# Learning what a small cupin domain asks of an antibody

The target is a cupin domain from Peptoniphilaceae, and the binder is an antibody Fv made of one heavy and one light variable domain.

Target sequence: MKYSVKDTSAKAHNIYESDNQVVTHLNLKAGESIPSHNSDMSVVVVIYEGEIIFTEENKDYTIKAGDIITLKPNLSHSLKALEDSKLMVIKSDLK

Starting binder, heavy chain then light chain: VH: QVQLVQSEAEVKKPGSSVKVSCKASGGFSRNSIISWVRQAPGQGLEWMGGIKPIRGTTNYAQKFQGRVTITADKSTSTAYMELSSLRSEDTAVYYCARGTDFLFSPGSTGLDYWGQGTLVTVSS VL: DIQMTQSPSSLSASVGDRVTITCRASQSVIFGLNWYQQKPGKAPKLLIYADDALQSGVPSRFSGSGSGTDFTLTISSLQPEDFATYYCQQSLEYPYTFGQGTKVEIK

Predicted complex (target, then binder):
């Protein structure tokens, strides 16, 4: 099945949901930050436009198109957009 | 399509307990979050707590900690909220509502499906 | 706990008016701000989620805007069915918290 982003201008929305996965699309403006948080699911972050600083347990990673971040459950992370950015957040409850 | 069907209205005496059920006709997914929200007559909405029914994780507003217990039965796709030590101030409509695990843990999407509400009246 | 403060608590408006309702959070709730409509005797209805995303089936005259701590619900041209109480709510952190509500009444 094909799922598409409905409105790339919307700040965030879920584009796919199943029993054990959620895919969320994000639009971040330059300078916007998402405060430190965690997930009880495995997380993959895929950036396809722009550039962000991703912070995991006090380690910083600068990521841009072509990069991904993977997180095991319950690791704290935050992010800050260095420029207008578009990304997918894939949360999976892996058994 | 998800529907949330709640148990019928109840009249209770002070000091007793009430247990309200909420059956999800479409079932639960591992990403489902069931919240309980109450509304006293003429008042606003107040979140009491929630549960991830498949994962079993619960969280309660501090105001209700120690008096509220939220559970779920996966086999019947039913969530429950039990409120103990009832007082007249607990007279309210109690709603269950569904959100989905979202970008931030413990975050949720907005509550897109709501039960019809269960009136609980506490009177002597 | 994140406190949500709505303004105004009530307003009177006419059909066709542009109506704005504001919501302030005591700390950032980015991507976690939702708006609901509630009519007497009915359960709330989700209008806007994730700050500015329009819920499926909600008329396009409703819009959400804002970021961080300051948010606005706008009804571009008020309709007779829009007279109701509106609530903002954050669902970023437990406990999820609601604003006190804004009642929109016919003028």
């Amino acid at each position: 099945m094909k799922y598409s982003v409905k409105d790339t201008s919307a700040k965030a929305h879920n584009i796919y949901e199943s029993d054990n996965q959620v895919v969320t699309h994000l639009n971040l403006k330059a300078g916007e930050s998402i405060p430190s948080h965690n997930s009880d699911m495995s997380v993959v972050v895929v950036i396809y436009e722009g550039e962000i600083i991703f912070t995991e347990e006090n380690k910083d990673y600068t990521i841009k198109a072509g990069d991904i971040i993977t997180l095991k459950p319950n690791l704290s992370h935050s992010l800050k957009a260095l420029e207008d950015s578009k990304l997918m957040v894939i949360k999976s409850d892996l058994k | 399509q998800v529907q949330l069907v709640q148990s019928e209205a109840e009249v209770k005496k002070p000091g007793s307990s009430v247990k309200v059920s909420c059956k999800a006709s479409g079932g639960f997914s591992r990403n489902s979050i069931i919240s309980w929200v109450r509304q006293a007559p003429g008042q606003g909405l107040e979140w009491m707590g929630g549960i991830k029914p498949i994962r079993g994780t619960t969280n309660y507003a501090q105001k209700f900690q120690g008096r509220v217990t939220i559970t779920a039965d996966k086999s019947t796709s039913t969530a429950y909220m039990e409120l103990s030590s009832l007082r007249s101030e607990d007279t309210a409509v109690y709603y269950c509502a569904r959100g989905t695990d979202f970008l931030f843990s413990p975050g949720s999407t907005g509550l897109d499906y709501w039960g019809q509400g269960t009136l609980v009246t506490v009177s002597s | 706990d994140i406190q949500m403060t709505q303004s105004p608590s009530s307003l009177s408006a006419s059909v066709g008016d542009r109506v704005t309702i504001t919501c302030r959070a005591s700390q950032s709730v980015i991507f976690g701000l939702n708006w609901y409509q509630q009519k007497p005797g009915k359960a709330p209805k989700l209008l806007i989620y994730a700050d500015d995303a329009l819920q499926s089936g909600v008329p396009s005259r409703f819009s959400g805007s804002g970021s961080g701590t300051d948010f606005t619900l706008t009804i571009s041209s008020l309709q007779p069915e829009d007279f109701a109480t509106y609530y903002c709510q954050q669902s970023l952190e437990y406990p999820y918290t609601f604003g006190q509500g804004t009642k929109v009444e016919i003028k």

Residues are numbered sequentially along each chain. Every structure and every effect on binding here is a computed estimate from modeled complexes, and none has been tested in the laboratory.

The site on the target mixes greasy and charged patches. Ala12, Leu26, Leu28 and Ile34 offer oily surface, and the acids Asp19, Asp40 and Asp93 lie around it with the basic residues Lys11 and Lys91. In the starting model, the third heavy-chain loop covers the middle: heavy Phe102, Leu103 and Phe104 lie against the target, while heavy Asp101 pairs with the target's Lys91. Heavy Arg30, Asn31 and Arg55 work the acidic side, and the light chain meets Lys11 and Ala12.

Each variant below is built on the best design so far, called the parent sequence.

## 1. Heavy T100R and F104A, light Y49H and A53L

Could heavy T100R and F104A, together with light Y49H and A53L, strengthen the binder's hold on the target? In the parent sequence, heavy Thr100 touches the target's Glu17, and heavy Phe104 covers Ile34 and His37. Light Tyr49 rests on His13, and light Ala53 only grazes Ala12.

No, the four substitutions are predicted to reduce binding, and the parent sequence stays. The model finds no dependable placement for this variant, so new contacts cannot be read. Trading a large aromatic ring for alanine at heavy 104 probably gives up greasy contact, but the shares of the four cannot be separated.

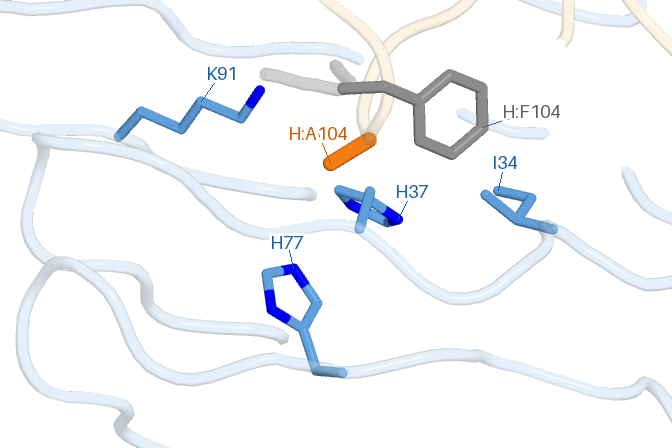
Heavy F104A near the target's Ile34, His37, His77 and Lys91, with the old side chain in gray, the new one in orange and target residues in blue. Only one of the repeated predictions is pictured each time, with dashes for its possible hydrogen bonds; the discussion ignores those that don't recur across predictions.

## 2. Heavy S29K and N31D, light F31H and D52Y

Would one anticipate the variant with heavy S29K and N31D plus light F31H and D52Y to bind the target less well than the parent sequence? Heavy Ser29 touches Asp19 on the target. Heavy Asn31 hydrogen-bonds to the backbone of Ser18 and Gln21 and sits on Val22. Light Phe31 covers Lys11, Ala12, Leu26, Leu28 and Ile34, and light Asp52 hydrogen-bonds to the backbone of Lys11.

Yes, much weaker binding is predicted, and the parent sequence is kept. Again the modeled complex is too uncertain to show new contacts. One plausible factor is light His31, a more polar ring than phenylalanine facing a largely greasy patch.

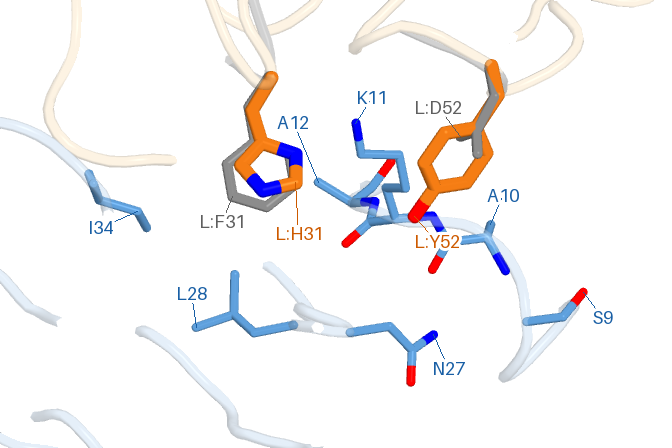
Light F31H and D52Y laid onto the earlier pose, near the target's Lys11, Ala12, Leu28 and Ile34.

## 3. Heavy N31D, T100F and D101P, light D51K

Is predicted binding to the target diminished in the variant with heavy N31D, T100F and D101P and light D51K? Heavy Asn31 and Thr100 have the contacts already described. Heavy Asp101 forms a salt bridge with the target's Lys91, though it also lies near the like-charged Asp40. Light Asp51 forms a salt bridge with Lys11.

Yes, sharply diminished, so the parent sequence does not change. The modeled pose is not reliable enough to compare contacts. Light Lys51 would set a positive charge against the target's Lys11, and heavy Pro101 cannot pair with Lys91. Either change may contribute.

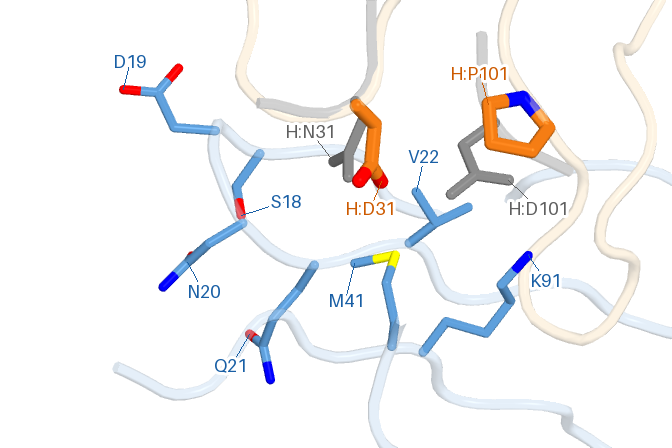
Heavy N31D and D101P laid onto the earlier pose, near the target's Asp19, Val22, Met41 and Lys91.

## 4. Heavy T100V

Could the single substitution heavy T100V boost binding to the target? Heavy Thr100 lies against the target's Glu17 and makes no hydrogen bond to it.

Yes, it is predicted to boost binding by a large margin, and this variant becomes the parent sequence. Heavy Val100 still lies against Glu17. Nearby, heavy Asn31 picks up hydrogen bonds to Asp19 and contact with Asn20, while light Phe31 lets go of Leu28. Valine is about the size of threonine but lacks its hydroxyl, which may suit a spot where that group had no partner on the target. The contacts alone do not account for so large a gain.

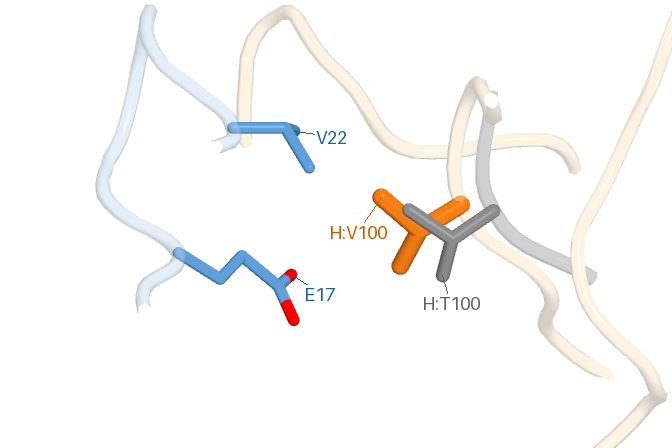
Heavy T100V beside the target's Glu17 and Val22.

## 5. Heavy D101Y

Would one anticipate the heavy D101Y variant to bind the target less well than the parent sequence? Heavy Asp101 pairs with the target's Lys91, touches Met41 and sits close to the like-charged Asp40.

Yes, far weaker binding is predicted, and the parent sequence stays. Heavy Tyr101 now hydrogen-bonds to Asp40 and keeps Met41, but the salt bridge to Lys91 is gone. Heavy Ser105 also loses its hydrogen bonds to Asp40, which may be part of the cost.

## 6. Heavy N31T and R55K, light A50V and A53T

Is predicted binding diminished in the variant with heavy N31T and R55K and light A50V and A53T? Heavy Asn31 hydrogen-bonds along the target's Ser18, Asp19 and Gln21 and touches Asn20 and Val22. Heavy Arg55 forms salt bridges with Asp40 and Asp93 and lies on Met41. Light Ala50 meets Ala12, and light Ala53 meets His13.

Yes, diminished, and the parent sequence carries on unchanged. Heavy Thr31 keeps only Val22, and heavy Lys55 has a hydrogen bond to the backbone of Asp40 but neither salt bridge. Light Val50 still meets Ala12, while light Thr53 has only faint contact with Ala10 and Ala12. Away from the edits, heavy Arg98 loses its salt bridge with Glu17. Shedding several polar and charged contacts at once is a likely reason, with no way to divide the blame.

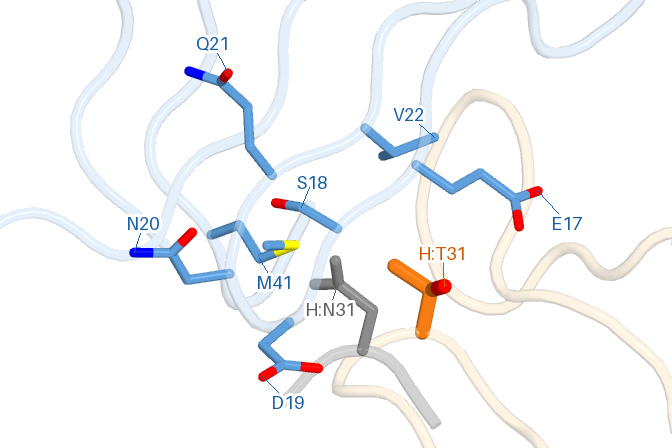
Heavy N31T near the target's Ser18, Asp19, Asn20, Gln21 and Val22.

## 7. Heavy L103F

Could heavy L103F improve binding to the target? Heavy Leu103 sits in the greasy center of the site, against the target's Thr24, Leu26 and Val89, and its backbone hydrogen-bonds to Lys91.

No, it is predicted to reduce binding, and leucine stays in the parent sequence. Heavy Phe103 keeps those side-chain neighbors and adds Ile34. Its neighbors pay, however: heavy Asp101 loses its salt bridge with Lys91, and heavy Ser105 loses its hydrogen bonds to Asp40. The bulkier ring may disturb the rest of the loop.

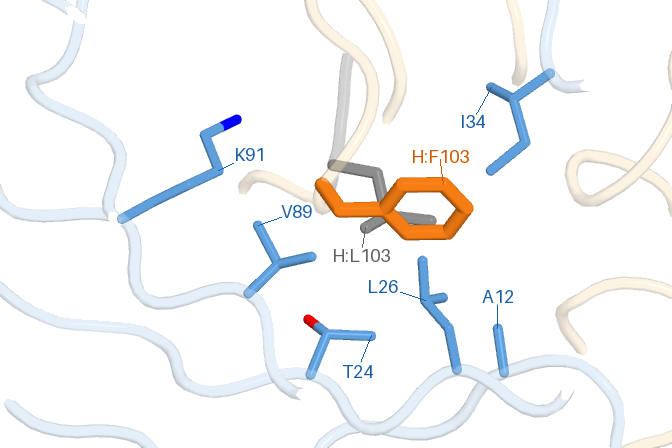
Heavy L103F among the target's Thr24, Leu26, Ile34, Val89 and Lys91.

## 8. Heavy N31V, D101Y and S105D

Would one anticipate the variant with heavy N31V, D101Y and S105D to bind the target less well than the parent sequence? Heavy Asn31 makes its hydrogen bonds along Ser18, Asp19 and Gln21. Heavy Asp101 pairs with Lys91, and heavy Ser105 hydrogen-bonds to Asp40, shares a backbone hydrogen bond with Asn38 and touches Ser39.

No; better binding is predicted, and all three substitutions enter the parent sequence. Heavy Val31 keeps the backbone hydrogen bond with Asp19 and lies against Asn20, Gln21, Val22 and Met41. Heavy Tyr101 hydrogen-bonds to Asp40. Heavy Asp105 keeps a hydrogen bond to the backbone of Asp40, despite the like charge there. Tyrosine at 101 fares better in this company than it did alone, perhaps because position 105 now keeps part of its grip.

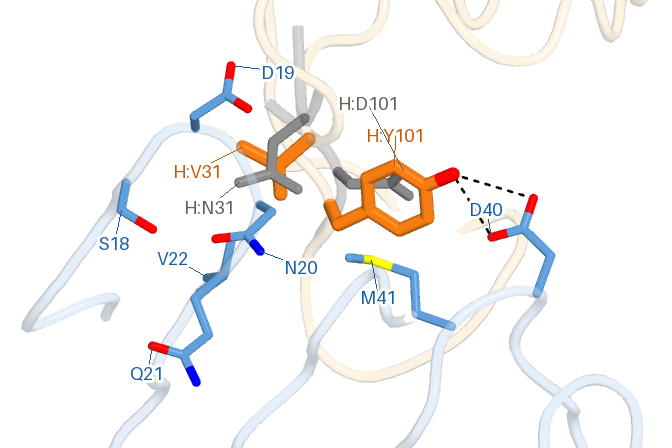
Heavy N31V and D101Y near the target's Asp19, Asn20, Val22, Asp40 and Met41.

## 9. Light I30T and F31Y

Is predicted binding diminished in the variant with light I30T and F31Y? Light Ile30 has only slight contact with the target's Glu32, while light Phe31 covers Lys11, Ala12 and Ile34.

No; it is enhanced, and both substitutions join the parent sequence. Light Thr30 makes faint contact with Lys11, and light Tyr31 keeps Lys11 and Ala12 but not Ile34. The contacts shrink, if anything, so they do not explain the gain. Tyrosine does retain the aromatic ring, and its added hydroxyl appears to be tolerated.

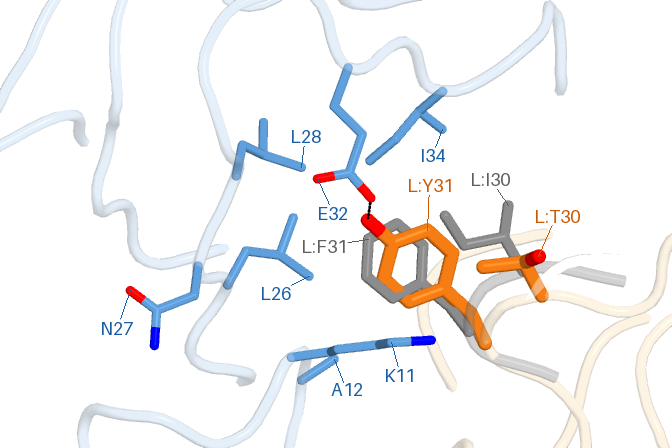
Light I30T and F31Y near the target's Lys11, Ala12, Glu32 and Ile34.

## 10. Heavy R55K, light T30N

Could heavy R55K and light T30N together raise affinity for the target? Heavy Arg55 forms salt bridges with Asp40 and Asp93 and hydrogen-bonds to the backbone of Asp40. Light Thr30 only skims Lys11.

No, binding is predicted to stay level, and the parent sequence is retained. Heavy Lys55 still touches Asp40 but has neither salt bridge, while light Asn30 gains a hydrogen bond to Lys11. A loss on one side may be offset by a gain on the other, though the pair cannot show this.

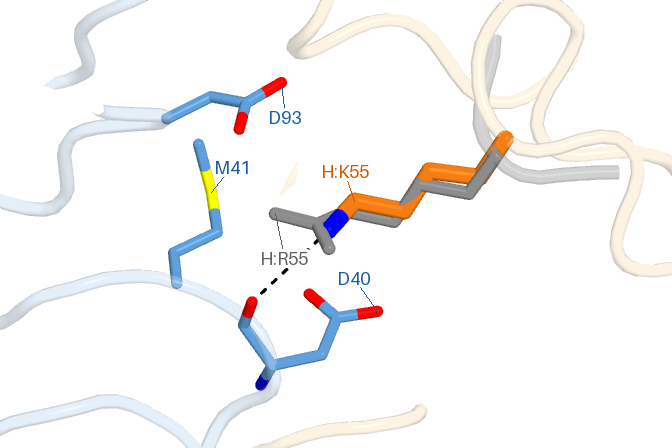
Heavy R55K near the target's Asp40, Met41 and Asp93.

## 11. Heavy L103I, D105Y and T109A

Would one anticipate the variant with heavy L103I, D105Y and T109A to bind the target less well than the parent sequence? Heavy Leu103 lies on Thr24 and Leu26, with a backbone hydrogen bond to Lys91. Heavy Asp105 hydrogen-bonds to the backbone of Asp40 and touches Asn38 and Ser39. Heavy Thr109 has slight contact with Asn14.

No, comparable binding is predicted, and the parent sequence remains. Heavy Ile103 meets Leu26 and Ile34, and its backbone hydrogen-bonds to His37 and Lys91. Heavy Tyr105 is left with loose contacts, and heavy Ala109 is no closer to Asn14 than threonine was. Isoleucine, similar to leucine in size and greasiness, seems to suit the center, which may balance what position 105 gives up.

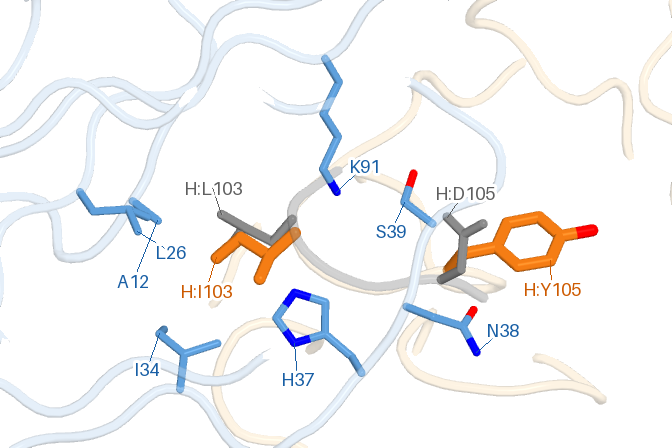
Heavy L103I and D105Y near the target's Leu26, Ile34, His37, Asn38, Ser39 and Lys91.

## 12. Heavy F102Y

Is predicted binding to the target diminished in the heavy F102Y variant? Heavy Phe102 lies across Ala12, His13, Asn14 and Thr24.

Yes, diminished, and phenylalanine stays in the parent sequence. Heavy Tyr102 keeps Ala12 and Thr24 but loses His13 and Asn14, and its backbone gains a hydrogen bond to Lys91. The extra hydroxyl finds no hydrogen-bonding partner on the target, a plausible reason for the drop.

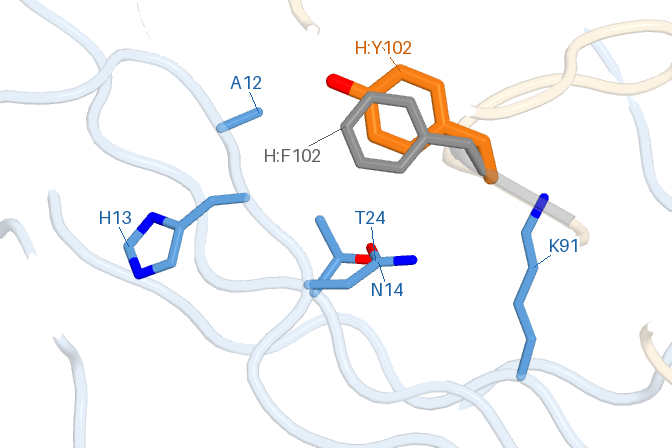
Heavy F102Y near the target's Ala12, His13, Asn14, Thr24 and Lys91.

## 13. Heavy R30S, F102G, L103I and P106W

Could heavy R30S, F102G, L103I and P106W together boost binding to the target? Heavy Arg30 forms salt bridges with Asp19 and Asp93. Heavy Phe102 and Leu103 hold the contacts described above, and heavy Pro106 has no lasting contact with the target.

Yes, the set is predicted to boost binding, and all four become part of the parent sequence. Heavy Ser30 replaces the salt bridges with hydrogen bonds to Asp19 and Asp93. Heavy Gly102 gives up all side-chain contact, but its backbone hydrogen-bonds to Lys91. Heavy Ile103 now meets Ala12, Leu26 and Ile34, and heavy Trp106 still has no steady contact. Removing the bulky ring at 102 may make room for isoleucine against Ala12, though no single substitution can claim the gain.

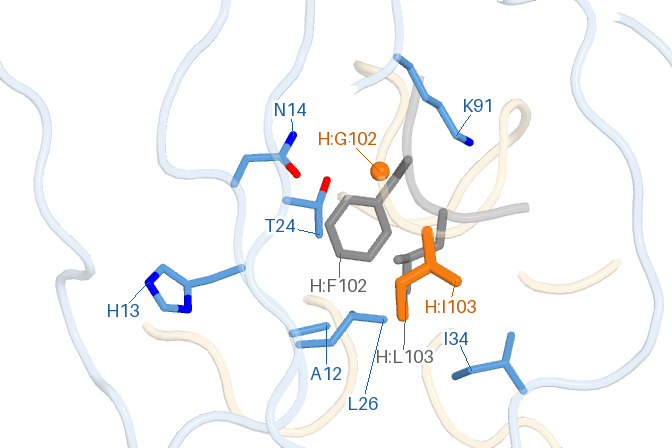
Heavy F102G and L103I near the target's Ala12, Thr24, Leu26, Ile34 and Lys91.

## 14. Heavy V100K and I103W

Would one anticipate the variant with heavy V100K and I103W to bind the target less well than the parent sequence? Heavy Val100 lies against Glu17, and heavy Ile103 fills the greasy center beside Ala12, Leu26 and Ile34.

Yes, weaker binding is predicted, and the parent sequence holds. On paper the contacts look richer: heavy Lys100 forms a salt bridge with Glu17, and heavy Trp103 reaches Leu26, Ile34, His37, His77, Leu79 and Val89. Yet heavy Arg98 loses its own salt bridge with Glu17, so the charge pairing gained there is largely an exchange. Tryptophan may also be too large for the center.

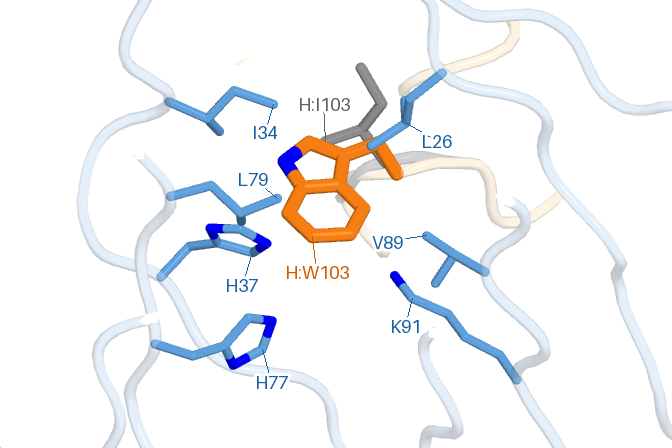
Heavy I103W among the target's Leu26, Ile34, His37, His77, Leu79 and Val89.

## 15. Heavy Y101W

Is predicted binding diminished in the heavy Y101W variant? Heavy Tyr101 hydrogen-bonds to the target's Asp40, lies on Asp40 and Met41, and makes a backbone hydrogen bond to Asn14.

Yes, diminished, so tyrosine stays in the parent sequence. Heavy Trp101 keeps everything except the hydrogen bond to Asp40. That missing polar contact is the likeliest reason.

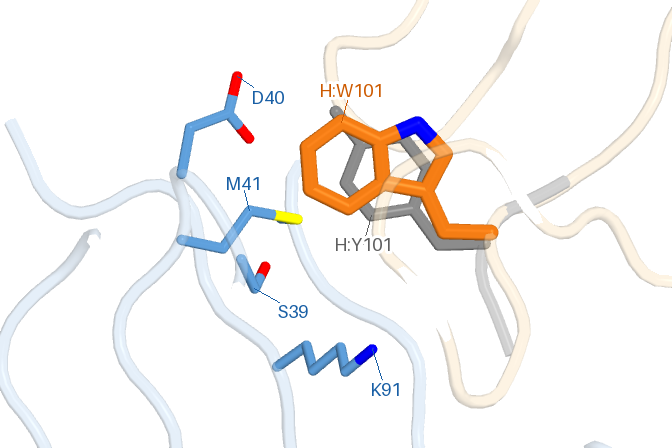
Heavy Y101W near the target's Ser39, Asp40, Met41 and Lys91.

## 16. Heavy R55S and Y101F, light D52W

Could heavy R55S and Y101F with light D52W tighten binding to the target? Heavy Arg55 pairs with Asp40 and Asp93, heavy Tyr101 hydrogen-bonds to Asp40, and light Asp52 hydrogen-bonds to the backbone of Lys11 while touching Ala10.

No, the trio is predicted to reduce binding, and the parent sequence is unchanged. Heavy Ser55 has no steady contact, heavy Phe101 keeps Met41 but not Asp40, and light Trp52 touches Ala10 and Lys11 without the hydrogen bond. Each substitution removes a polar or charged contact, which together may explain the drop.

## 17. Heavy Y101D and D105K, light Y49R and D52W

Would one anticipate the variant with heavy Y101D and D105K and light Y49R and D52W to bind the target less well than the parent sequence? Heavy Tyr101 and light Asp52 are placed as before. Heavy Asp105 forms a salt bridge with Lys91 and hydrogen-bonds to Ser39, and light Tyr49 sits on His13 and hydrogen-bonds to the backbone of Asn14.

Yes, much weaker binding is predicted, and the parent sequence stands. The model offers no trustworthy pose to inspect. Heavy Lys105 would bring a positive charge toward the target's Lys91, one possible cause among four changes.

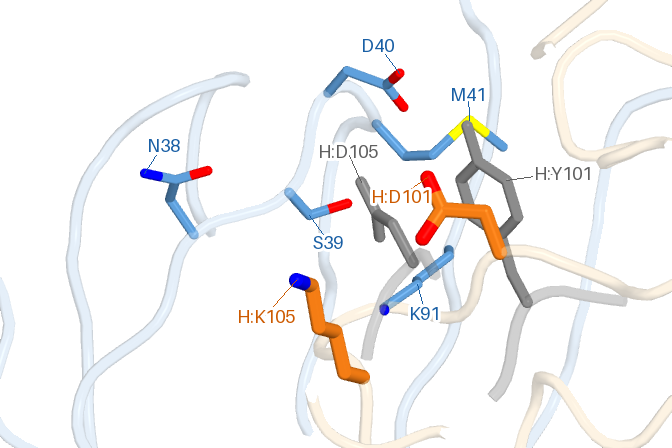
Heavy Y101D and D105K laid onto the earlier pose, near the target's Asn38, Ser39, Asp40, Met41 and Lys91.

## 18. Heavy S30R and Y101F, light T30V and D52G

Is predicted binding diminished in the variant with heavy S30R and Y101F and light T30V and D52G? Heavy Ser30 hydrogen-bonds to Asp19 and Asp93, and heavy Tyr101 to Asp40. Light Thr30 has faint contact with Lys11, and light Asp52 hydrogen-bonds to the backbone of Lys11.

Yes, diminished, and the parent sequence is kept. Heavy Arg30 regains a salt bridge with Asp93, but heavy Phe101 loses Asp40. Light Val30 only brushes Ser33, and light Gly52 touches nothing steadily. Light Asp51 also loses its salt bridge with Lys11. The weakened grip on Lys11 and Asp40 probably outweighs the restored charge pair.

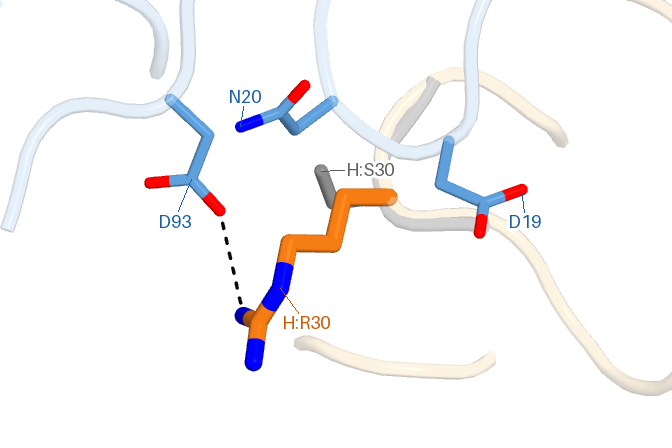
Heavy S30R near the target's Asp19, Asn20 and Asp93.

## What this target wants from a binder

The best design overall is the variant from trial 13, predicted to bind far better than the starting binder.

Final binder, heavy chain then light chain: VH: QVQLVQSEAEVKKPGSSVKVSCKASGGFSSVSIISWVRQAPGQGLEWMGGIKPIRGTTNYAQKFQGRVTITADKSTSTAYMELSSLRSEDTAVYYCARGVYGIFDWGSTGLDYWGQGTLVTVSS VL: DIQMTQSPSSLSASVGDRVTITCRASQSVTYGLNWYQQKPGKAPKLLIYADDALQSGVPSRFSGSGSGTDFTLTISSLQPEDFATYYCQQSLEYPYTFGQGTKVEIK

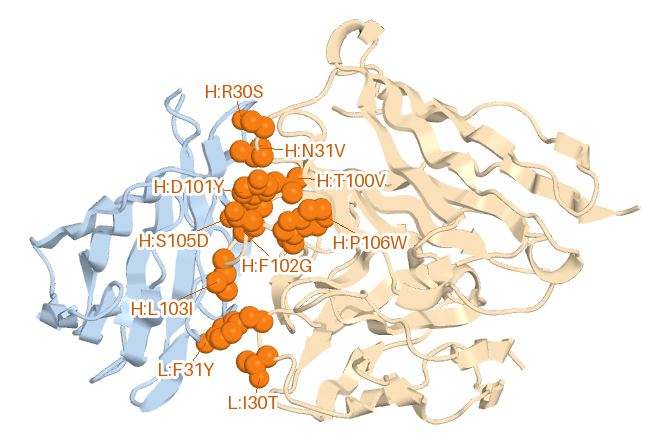
The whole final complex, with the target in pale blue, the binder in pale orange and the side chains that differ from the start as orange spheres.

The predictions favor a medium-sized greasy side chain at heavy 103, facing the target's Ala12, Leu26 and Ile34. Leucine and isoleucine both serve, while phenylalanine alone, and tryptophan alongside another change, fare worse. At heavy 100, beside Glu17, valine is strongly favored over threonine.

Heavy 101 seems to want an aromatic ring that can also hydrogen-bond to Asp40. In the later designs, tryptophan alone lowers the predicted binding, and phenylalanine appears only in combinations that are predicted to do worse. Context matters, though: tyrosine there was a large setback by itself and part of a gain once positions 31 and 105 changed too. At heavy 102, tyrosine is worth avoiding, while glycine works in the company of other changes.

Around the acidic side, valine at heavy 31 and serine at heavy 30 both belong to winning combinations. Heavy Arg55 pairs with Asp40 and Asp93, but its value is less certain, since lysine there came out level alongside a light-chain change. Heavy Asp105 meets Ser39 and Lys91, yet a tyrosine in its place also came out level in a group.

On the light chain, phenylalanine or tyrosine at 31 and acids at 51 and 52 suit the patch around Lys11. Variants that replace either acid all fare worse, though always with other changes present. The course the predictions favor is to keep negative charge facing Lys11, avoid adding positive charge there, and keep oversized rings out of the greasy center.